The target is a NUDIX domain-containing protein from Geminicoccus.

Target sequence: MRPGRPRHFEVLERQEVWRGFFRAEHLRIRHERFSGGEVECARELWRQRAAVAVLPYDPATDRVLLVEQFRAGAIESPEGPWVLEAIAGMIDGADGAEETARRESLEEAGLVLDHLEEVAEFLSSPGCTTERVHVFLGLATLPEQGAVFGLAHEGEDILTHVMSFEAAMAGLAERRILGVTALIGLQALALRRPALRAARPAASALPSPVAAD

Starting minibinder sequence: SMSREALAEAFKTLASILRRYGLSEEEVRQVEREVFAVKDAMGDRFDVLTARALFKEYIERAKAAQ

This is the structural model for those sequences.
Amino acid sequence: MRPGRPRHFEVLERQEVWRGFFRAEHLRIRHERFSGGEVECARELWRQRAAVAVLPYDPATDRVLLVEQFRAGAIESPEGPWVLEAIAGMIDGADGAEETARRESLEEAGLVLDHLEEVAEFLSSPGCTTERVHVFLGLATLPEQGAVFGLAHEGEDILTHVMSFEAAMAGLAERRILGVTALIGLQALALRRPALRAARPAASALPSPVAAD
Amino acid sequence: SMSREALAEAFKTLASILRRYGLSEEEVRQVEREVFAVKDAMGDRFDVLTARALFKEYIERAKAAQ
Repeated sequence: MRPGRPRHFEVLERQEVWRGFFRAEHLRIRHERFSGGEVECARELWRQRAAVAVLPYDPATDRVLLVEQFRAGAIESPEGPWVLEAIAGMIDGADGAEETARRESLEEAGLVLDHLEEVAEFLSSPGCTTERVHVFLGLATLPEQGAVFGLAHEGEDILTHVMSFEAAMAGLAERRILGVTALIGLQALALRRPALRAARPAASALPSPVAAD
Repeated sequence: SMSREALAEAFKTLASILRRYGLSEEEVRQVEREVFAVKDAMGDRFDVLTARALFKEYIERAKAAQ
């Protein structure tokens, strides 16, 4: 009799094999197989806090903001290690995902978000990391051009890029934008963009209303 | 323009950042007083861009004092 769906697993051993900014573990696991019976395996696991990603969008001007930064994981990438992404940061302490998203947007891009909506959630690479990412669209009035953010003495150096939605989607299609948070955020925005554009009066053509907000 | 309520909500984010950089509650309250004094002085001319410029300055001061 074949099982309908595997349910049982057990972590037999968990050893911390690295402690730095990340914690790495070596696990020995036993779990049920789809074909029946069980298997034991060894896995290397990077333990990471959950994170947020924020794609800022300005529906009045139809523009997005992306961040560019050096990423050690892309040093050997043919496209190079400066990667375009959504704003991102780890959830830490007692903060929730939304509070983290607002904090990272202000700190990394100087943005105060008008509205924030979670639009996706993903596991980055569940074969080897615990990382879970909550992806938000953040409505904001965007500046006319990008700027540099971050603390030099902490090694943080972030360039913001403000571009039209059309230019950003072209960047995805042409594989110039490879950050997964930007990929997921822009695709989620594409699904929601018509409603977001319709909710902002195009006829005013002003950067903001004259009346008090 | 940016309402007083919207500024108060946005200030919670700034306060969280400032505390993480080690400002005391008294120092955070002083920053709050300064921010709202600018809002009161500018009235309807205080908009989200004004808030961003102020917030950026306070964040940079807090980071530099680390």

All structures and binding outcomes described here are computed predictions, not measurements.

## Trial 1: Positions 17 and 55

What happens to affinity for the target when Ile17→Gln and Phe55→Ala are introduced into the binder?

Result: Predicted affinity falls sharply. In the starting design, Ile17 on helix 1 rests against the target's Arg103 and Leu106, and Phe55 on helix 3 covers the target's Leu106 and Val112. The variant cannot be placed reliably on the target. Stripping hydrophobic cover from this patch is a likely cause, though the two substitutions cannot be judged separately. The starting design remains the running best.

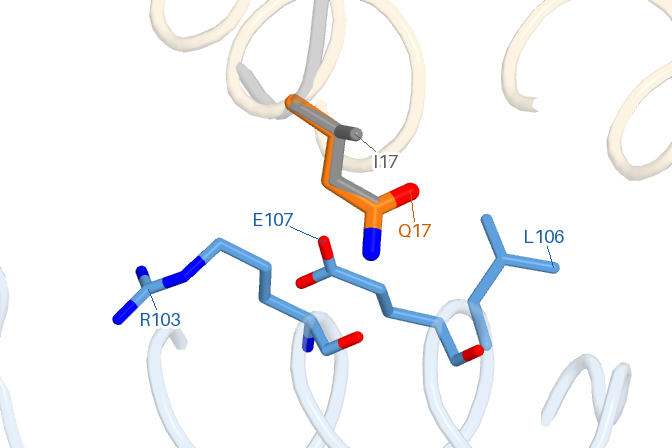
Ile17→Gln overlaid on the earlier pose, with the old side chain gray, the new one orange, and target Arg103, Leu106 and Glu107 blue. Each close-up shows one of several predicted models, with close polar atoms joined by dashes; the description keeps to bonds found in a majority of the models.

## Trial 2: Positions 20, 21 and 59

Please excuse the basic question, but what do Arg20→Ile, Tyr21→His and Ile59→Val in the binder do to affinity?

Result: They greatly reduce predicted affinity and are dropped. Originally, binder Arg20 forms salt bridges with target Asp92 and Asp95, Tyr21 hydrogen-bonds to target Glu107, and Ile59 touches target Leu106. No convincing bound arrangement emerges afterward. Isoleucine cannot make salt bridges, which may matter, but any of the substitutions could contribute.

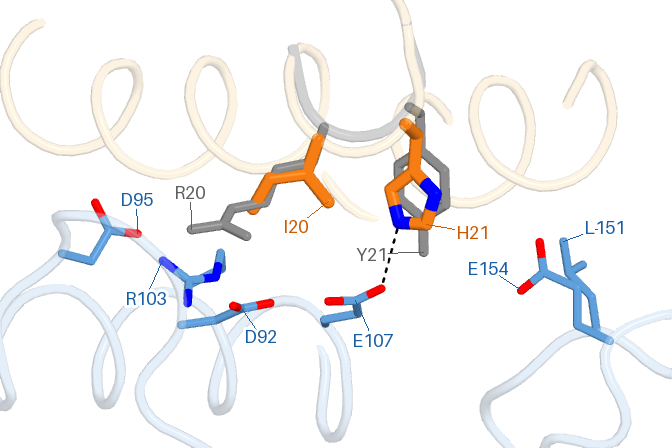
Arg20→Ile and Tyr21→His, with target Asp92, Asp95, Arg103 and Glu107.

## Trial 3: Positions 17, 48 and 56

How do the binder substitutions Ile17→Val, Val48→Gln and Lys56→Ile look for binding?

Result: Very promising: modelled binding improves greatly. Val17 keeps contact with target Arg103 and trades Leu106 for Glu107, while binder Leu14 now meets target Leu106. Where Val48 only grazed target Val112, Gln48 hydrogen-bonds to target Asp114 and Thr141. Ile56 lies against target Gly110 and Phe149, whereas the lysine hardly reached Phe149.

The added bonds and packing plausibly outweigh losses such as the bond from binder Tyr21 to target Glu107, but no single substitution can take the credit. All three enter the running best.

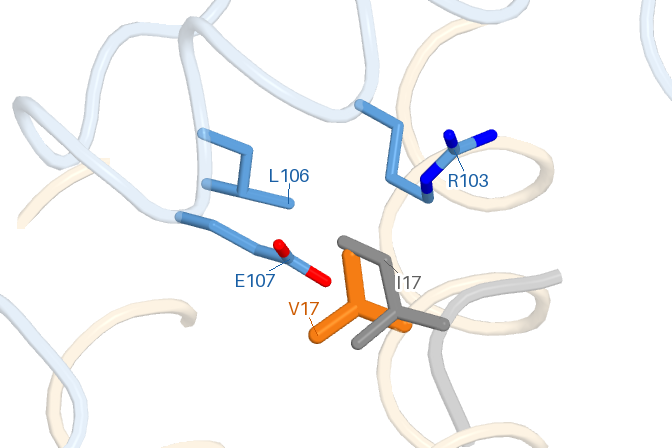
Ile17→Val beside target Arg103, Leu106 and Glu107.

## Trial 4: Positions 21 and 48

What happens to affinity when the binder receives Tyr21→Trp and Gln48→Ser?

Result: Computed affinity falls, so the running best stands. Trp21 reaches target Leu151 and His153, where the tyrosine had no lasting contact. The shorter Ser48 keeps a hydrogen bond to target Thr141 but loses those to its backbone and to Asp114. That loss, the bulk of tryptophan, or both may be responsible.

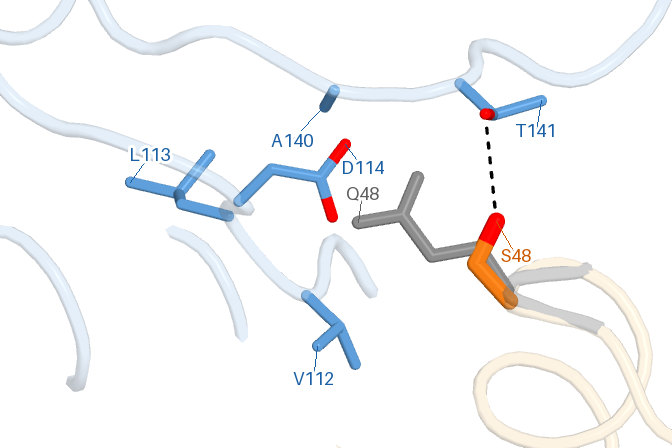
Gln48→Ser with target Val112, Asp114 and Thr141.

## Trial 5: Position 56

Forgive a simple question, but what does Ile56→Arg in the binder do to affinity?

Result: It lowers predicted affinity steeply and is set aside. Arg56 still leans on target Phe149 but gives up Gly110. Nearby, binder Arg52 exchanges its hydrogen bonds to the target backbone at Ala109 and Gly110 for bonding at Thr141. Two arginines a helical turn apart may crowd or repel each other.

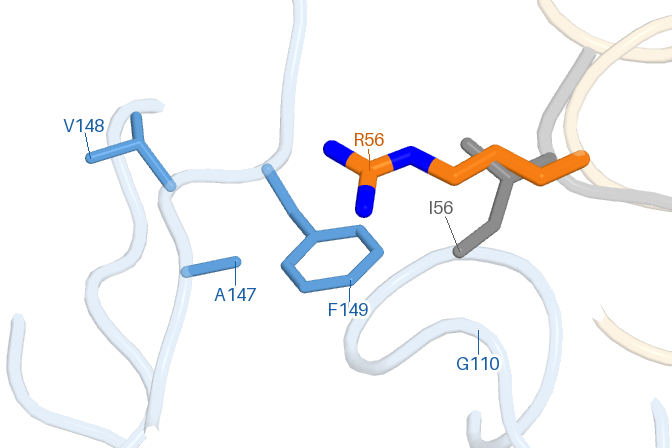
Ile56→Arg with target Gly110, Val148 and Phe149.

## Trial 6: Position 10

How does Ala10→Glu in the binder look for binding?

Result: Very poor; predicted binding deteriorates badly. Ala10 just brushes target Val112, and with glutamate there the binder finds no dependable placement. A larger, charged side chain probably fits badly beside that nonpolar residue. Alanine stays.

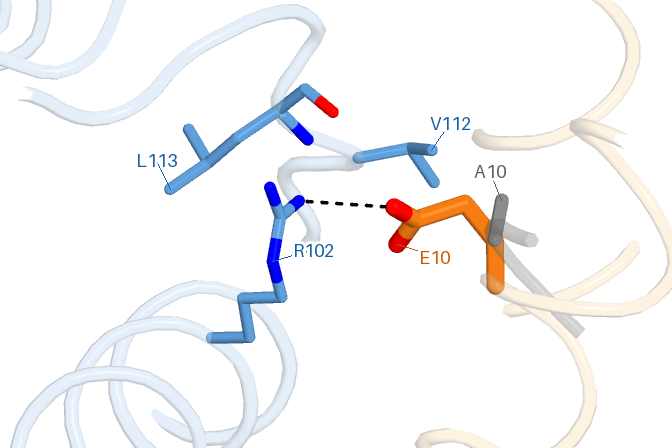
Ala10→Glu near target Arg102, Val112 and Leu113.

## Trial 7: Positions 20, 52 and 63

What happens to affinity when Arg20→His, Arg52→Glu and Lys63→Ala go into the binder?

Result: Expected affinity drops far, and none is kept. In the running best, Arg20 pairs with target Asp92, Arg52 bonds to the target backbone at Ala109 and Gly110, and Lys63 lies on target Leu151. The variant's position is too uncertain to assign contacts. Glutamate cannot donate hydrogen bonds to backbone carbonyls, one possible cause among several.

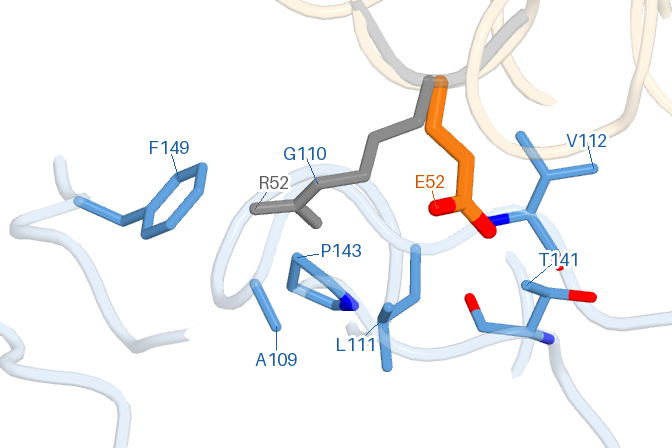
Arg52→Glu overlaid on the earlier pose, with target Ala109, Gly110, Thr141 and Pro143.

## Trial 8: Positions 21, 56 and 64

It may be a basic question, but what do Tyr21→Lys, Ile56→Ala and Ala64→Arg do to the binder's affinity?

Result: They cut predicted affinity heavily and are discarded. Binder positions 21 and 64 have no persistent target contact before or after. Ala56 loses the isoleucine's hold on target Gly110 and Phe149, and binder Arg52 loses its bonds to the target backbone. This points to position 56 without isolating it.

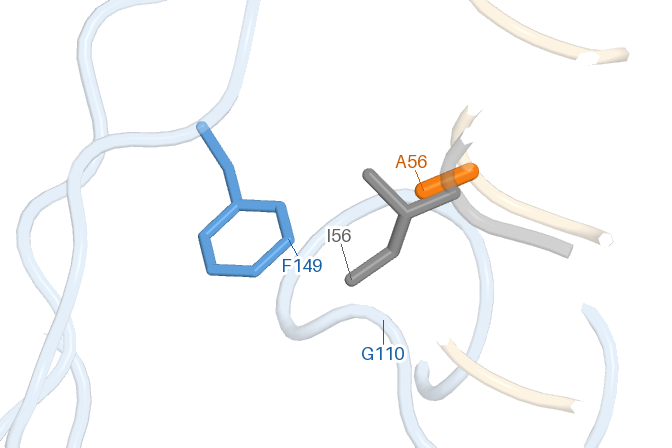
Ile56→Ala with target Gly110 and Phe149.

## Trial 9: Position 52

How does the binder substitution Arg52→Gln look for binding?

Result: Promising: computed binding improves. Arginine bonded to the target backbone at Ala109 and Gly110 and touched Gly110 and Pro143. Glutamine instead nestles against target Leu111 and Val112 and bonds to the backbone of Val112 and Thr141, while binder Ala10 settles onto target Val112. An amide can both donate and accept hydrogen bonds, which probably suits this exposed backbone. Gln52 joins the running best.

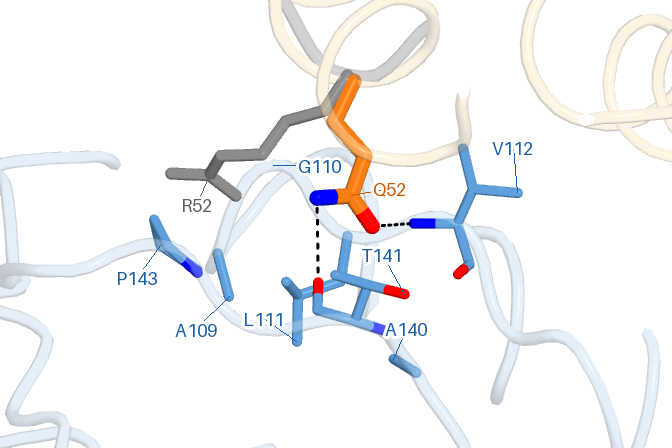
Arg52→Gln among target Ala109, Gly110, Leu111, Val112 and Thr141.

## Trial 10: Positions 28 and 30

What happens to affinity when Val28→Ile and Gln30→Glu are introduced into the binder?

Result: Predicted affinity holds about steady. Both positions lie on helix 2 and make no sustained contact with the target in either version, which likely explains the indifference. Neither substitution is carried forward.

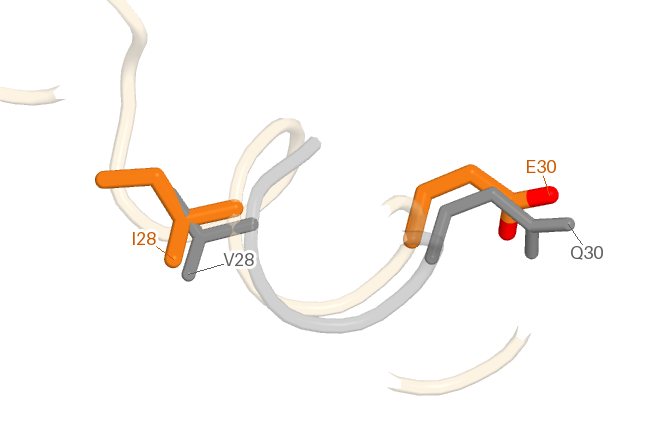
Val28→Ile and Gln30→Glu, with no target residue near enough to draw.

## Trial 11: Positions 13 and 63

Pardon the elementary question, but what do Thr13→Glu and Lys63→Thr in the binder do to affinity?

Result: They reduce modelled affinity severely. Thr13 touches target Arg102 and Leu106, whereas Glu13 keeps only Arg102, without forming a salt bridge. Lys63 bonds to the backbone of target Gly150 and rests on Leu151, but Thr63 merely skims Leu151. Lost packing at either site could explain the fall, and both original residues stay.

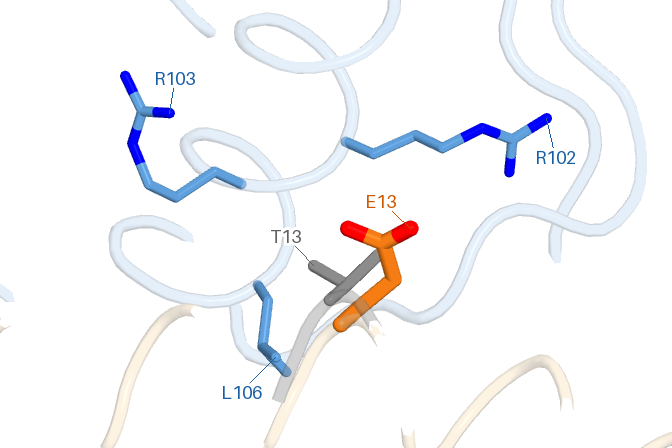
Thr13→Glu with target Arg102, Arg103 and Leu106.

## Trial 12: Positions 2 and 21

How do Met2→Phe and Tyr21→Lys in the binder look for binding?

Result: Unremarkable, with predicted binding essentially unchanged. Loop position 2 only grazes target Val112 either way. Tyr21 rests on target Leu151 in the running best, while Lys21 scarcely reaches target Glu107. Binder Arg20 gains a salt bridge with target Asp95 and binder Ala10 loses its packing on target Val112, changes that may offset each other. Neither substitution is adopted.

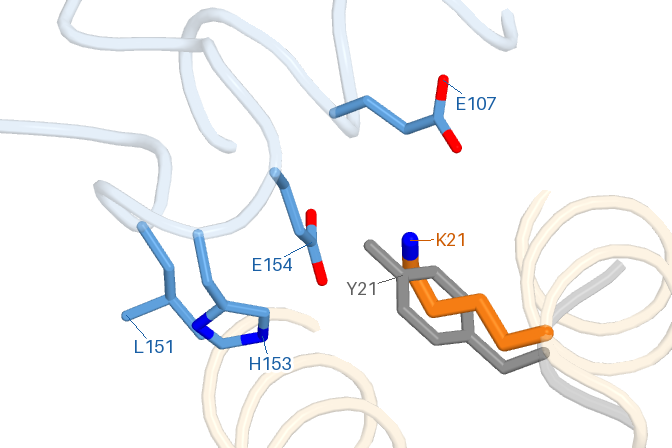
Tyr21→Lys with target Glu107, Leu151, His153 and Glu154.

## Trial 13: Position 20

What happens to affinity when the binder takes Arg20→Lys?

Result: Computed affinity stays roughly level. Arginine forms a salt bridge with target Asp92 but lies against the like-charged target Arg103. Lysine pairs with target Glu107 instead, so one acidic partner seems to serve about as well as another. The running best keeps Arg20.

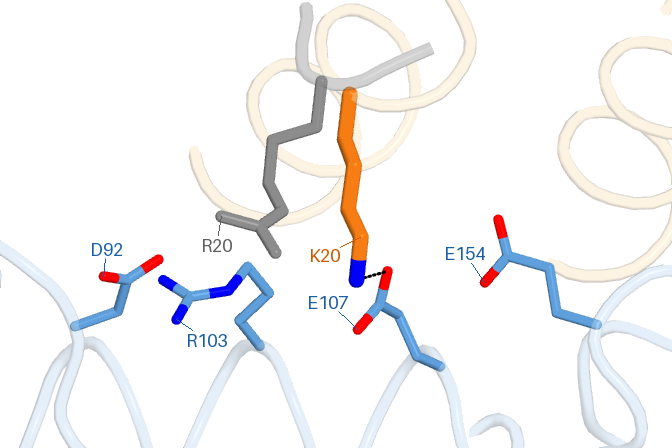
Arg20→Lys with target Asp92, Arg103 and Glu107.

## Trial 14: Positions 17, 52 and 59

Please excuse the plain question, but what do Val17→Ala, Gln52→Tyr and Ile59→Trp do to the binder's affinity?

Result: They reduce predicted affinity drastically and are dropped. Beforehand, Val17 meets target Arg103 and Glu107, Gln52 bonds to the target backbone, and Ile59 touches target Leu106. Afterward, no trustworthy complex is obtained. The aromatic rings may be too bulky, or alanine too small, but the contacts cannot settle this.

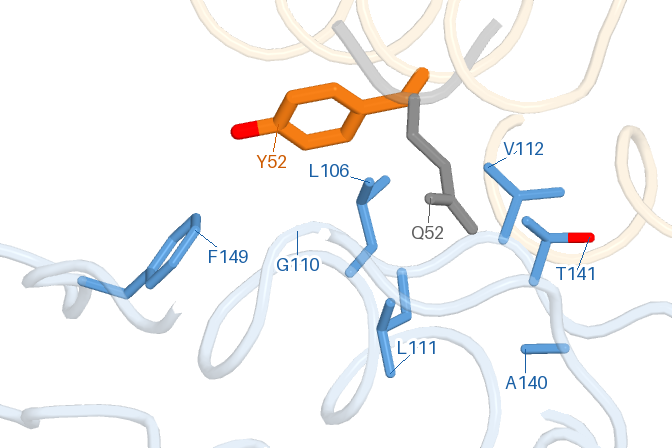
Gln52→Tyr with target Gly110, Leu111, Val112 and Thr141.

## Trial 15: Positions 48 and 56

How do Gln48→Val and Ile56→Arg in the binder look for binding?

Result: Promising: predicted binding improves, and both enter the running best. Val48 gives up the glutamine's hydrogen bonds to target Val112, Asp114 and Thr141 but still sits against Thr141. Arg56 loses target Gly110, keeps Phe149 and adds a hydrogen bond to the backbone of target Val148.

Ile56→Arg alone fares badly in trial 5, where its neighbour is binder Arg52. Gln52 may accommodate it better, although position 48 also differs, so the cause is not isolated.

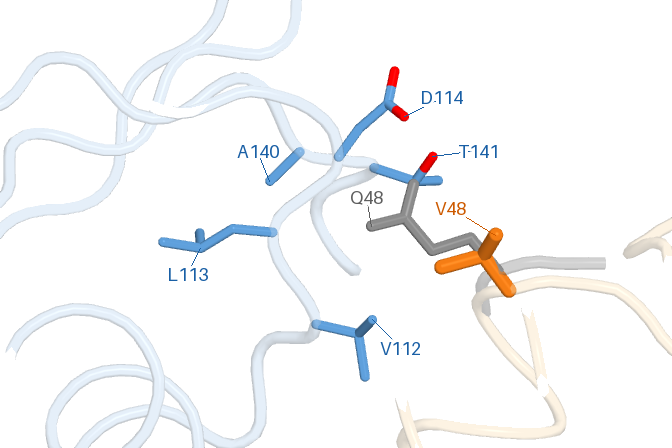
Gln48→Val with target Val112, Asp114 and Thr141.

## Trial 16: Position 66

What happens to affinity when Gln66→Ile is introduced into the binder?

Result: Expected affinity is about the same. Neither side chain engages the target steadily from this position at the binder's C-terminus, so there is probably little to gain or lose. Gln66 stays.

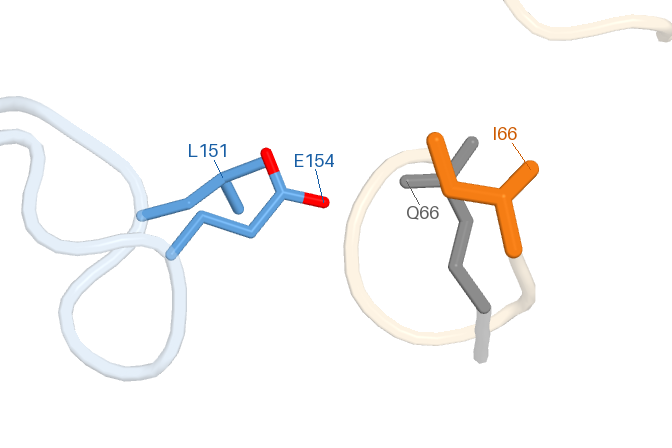
Gln66→Ile with target Leu151 and Glu154.

## The overall best and what the target wants

The overall best is the design from trial 15, predicted to bind far better than the start. It carries Ile17→Val, Arg52→Gln and Lys56→Arg, with position 48 back at its original valine.

Final sequence: SMSREALAEAFKTLASVLRRYGLSEEEVRQVEREVFAVKDAMGDRFDVLTAQALFREYIERAKAAQ

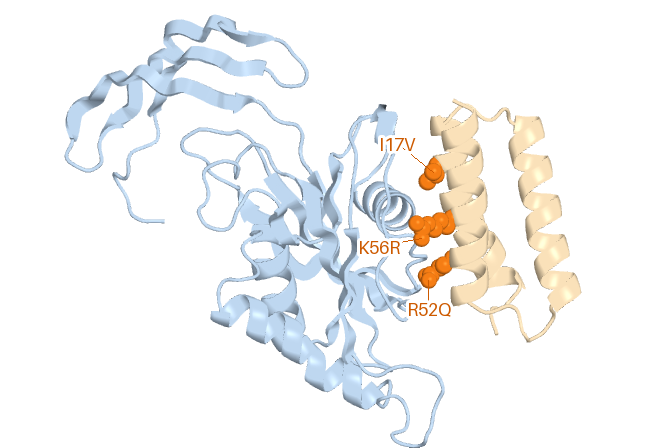
The whole final complex, with the target pale blue, the binder pale orange, and side chains that differ from the start as orange spheres.

The predictions favor a largely nonpolar binder face over target Leu106 and Val112, supplied by a small Ala10 together with Thr13, Leu14, Phe55 and Ile59. Alongside it, binder Val17 fits against target Arg103 and Glu107.

On helix 3, the clearest preference is for glutamine over arginine at binder position 52, where it bonds to the backbone of target Val112 and Thr141. Position 56 appears to need enough reach to meet target Phe149: isoleucine serves, and arginine is favored in company with Gln52 and Val48. Valine or glutamine at 48 can sit against target Thr141, and the long Lys63 reaches target Leu151. On helix 1, either arginine or lysine at 20 finds an acidic partner.

The predictions disfavor glutamate at binder position 10, and Arg56 alongside Arg52 and Gln48. Less certainly, because the evidence comes from combined substitutions, they argue against alanine at 55 or 56, glutamate at 13 or 52, large aromatics at 52 or 59, a short side chain at 63, and loss of the positive charge at 20. The substitutions tried on helix 2 and near the chain ends make little predicted difference.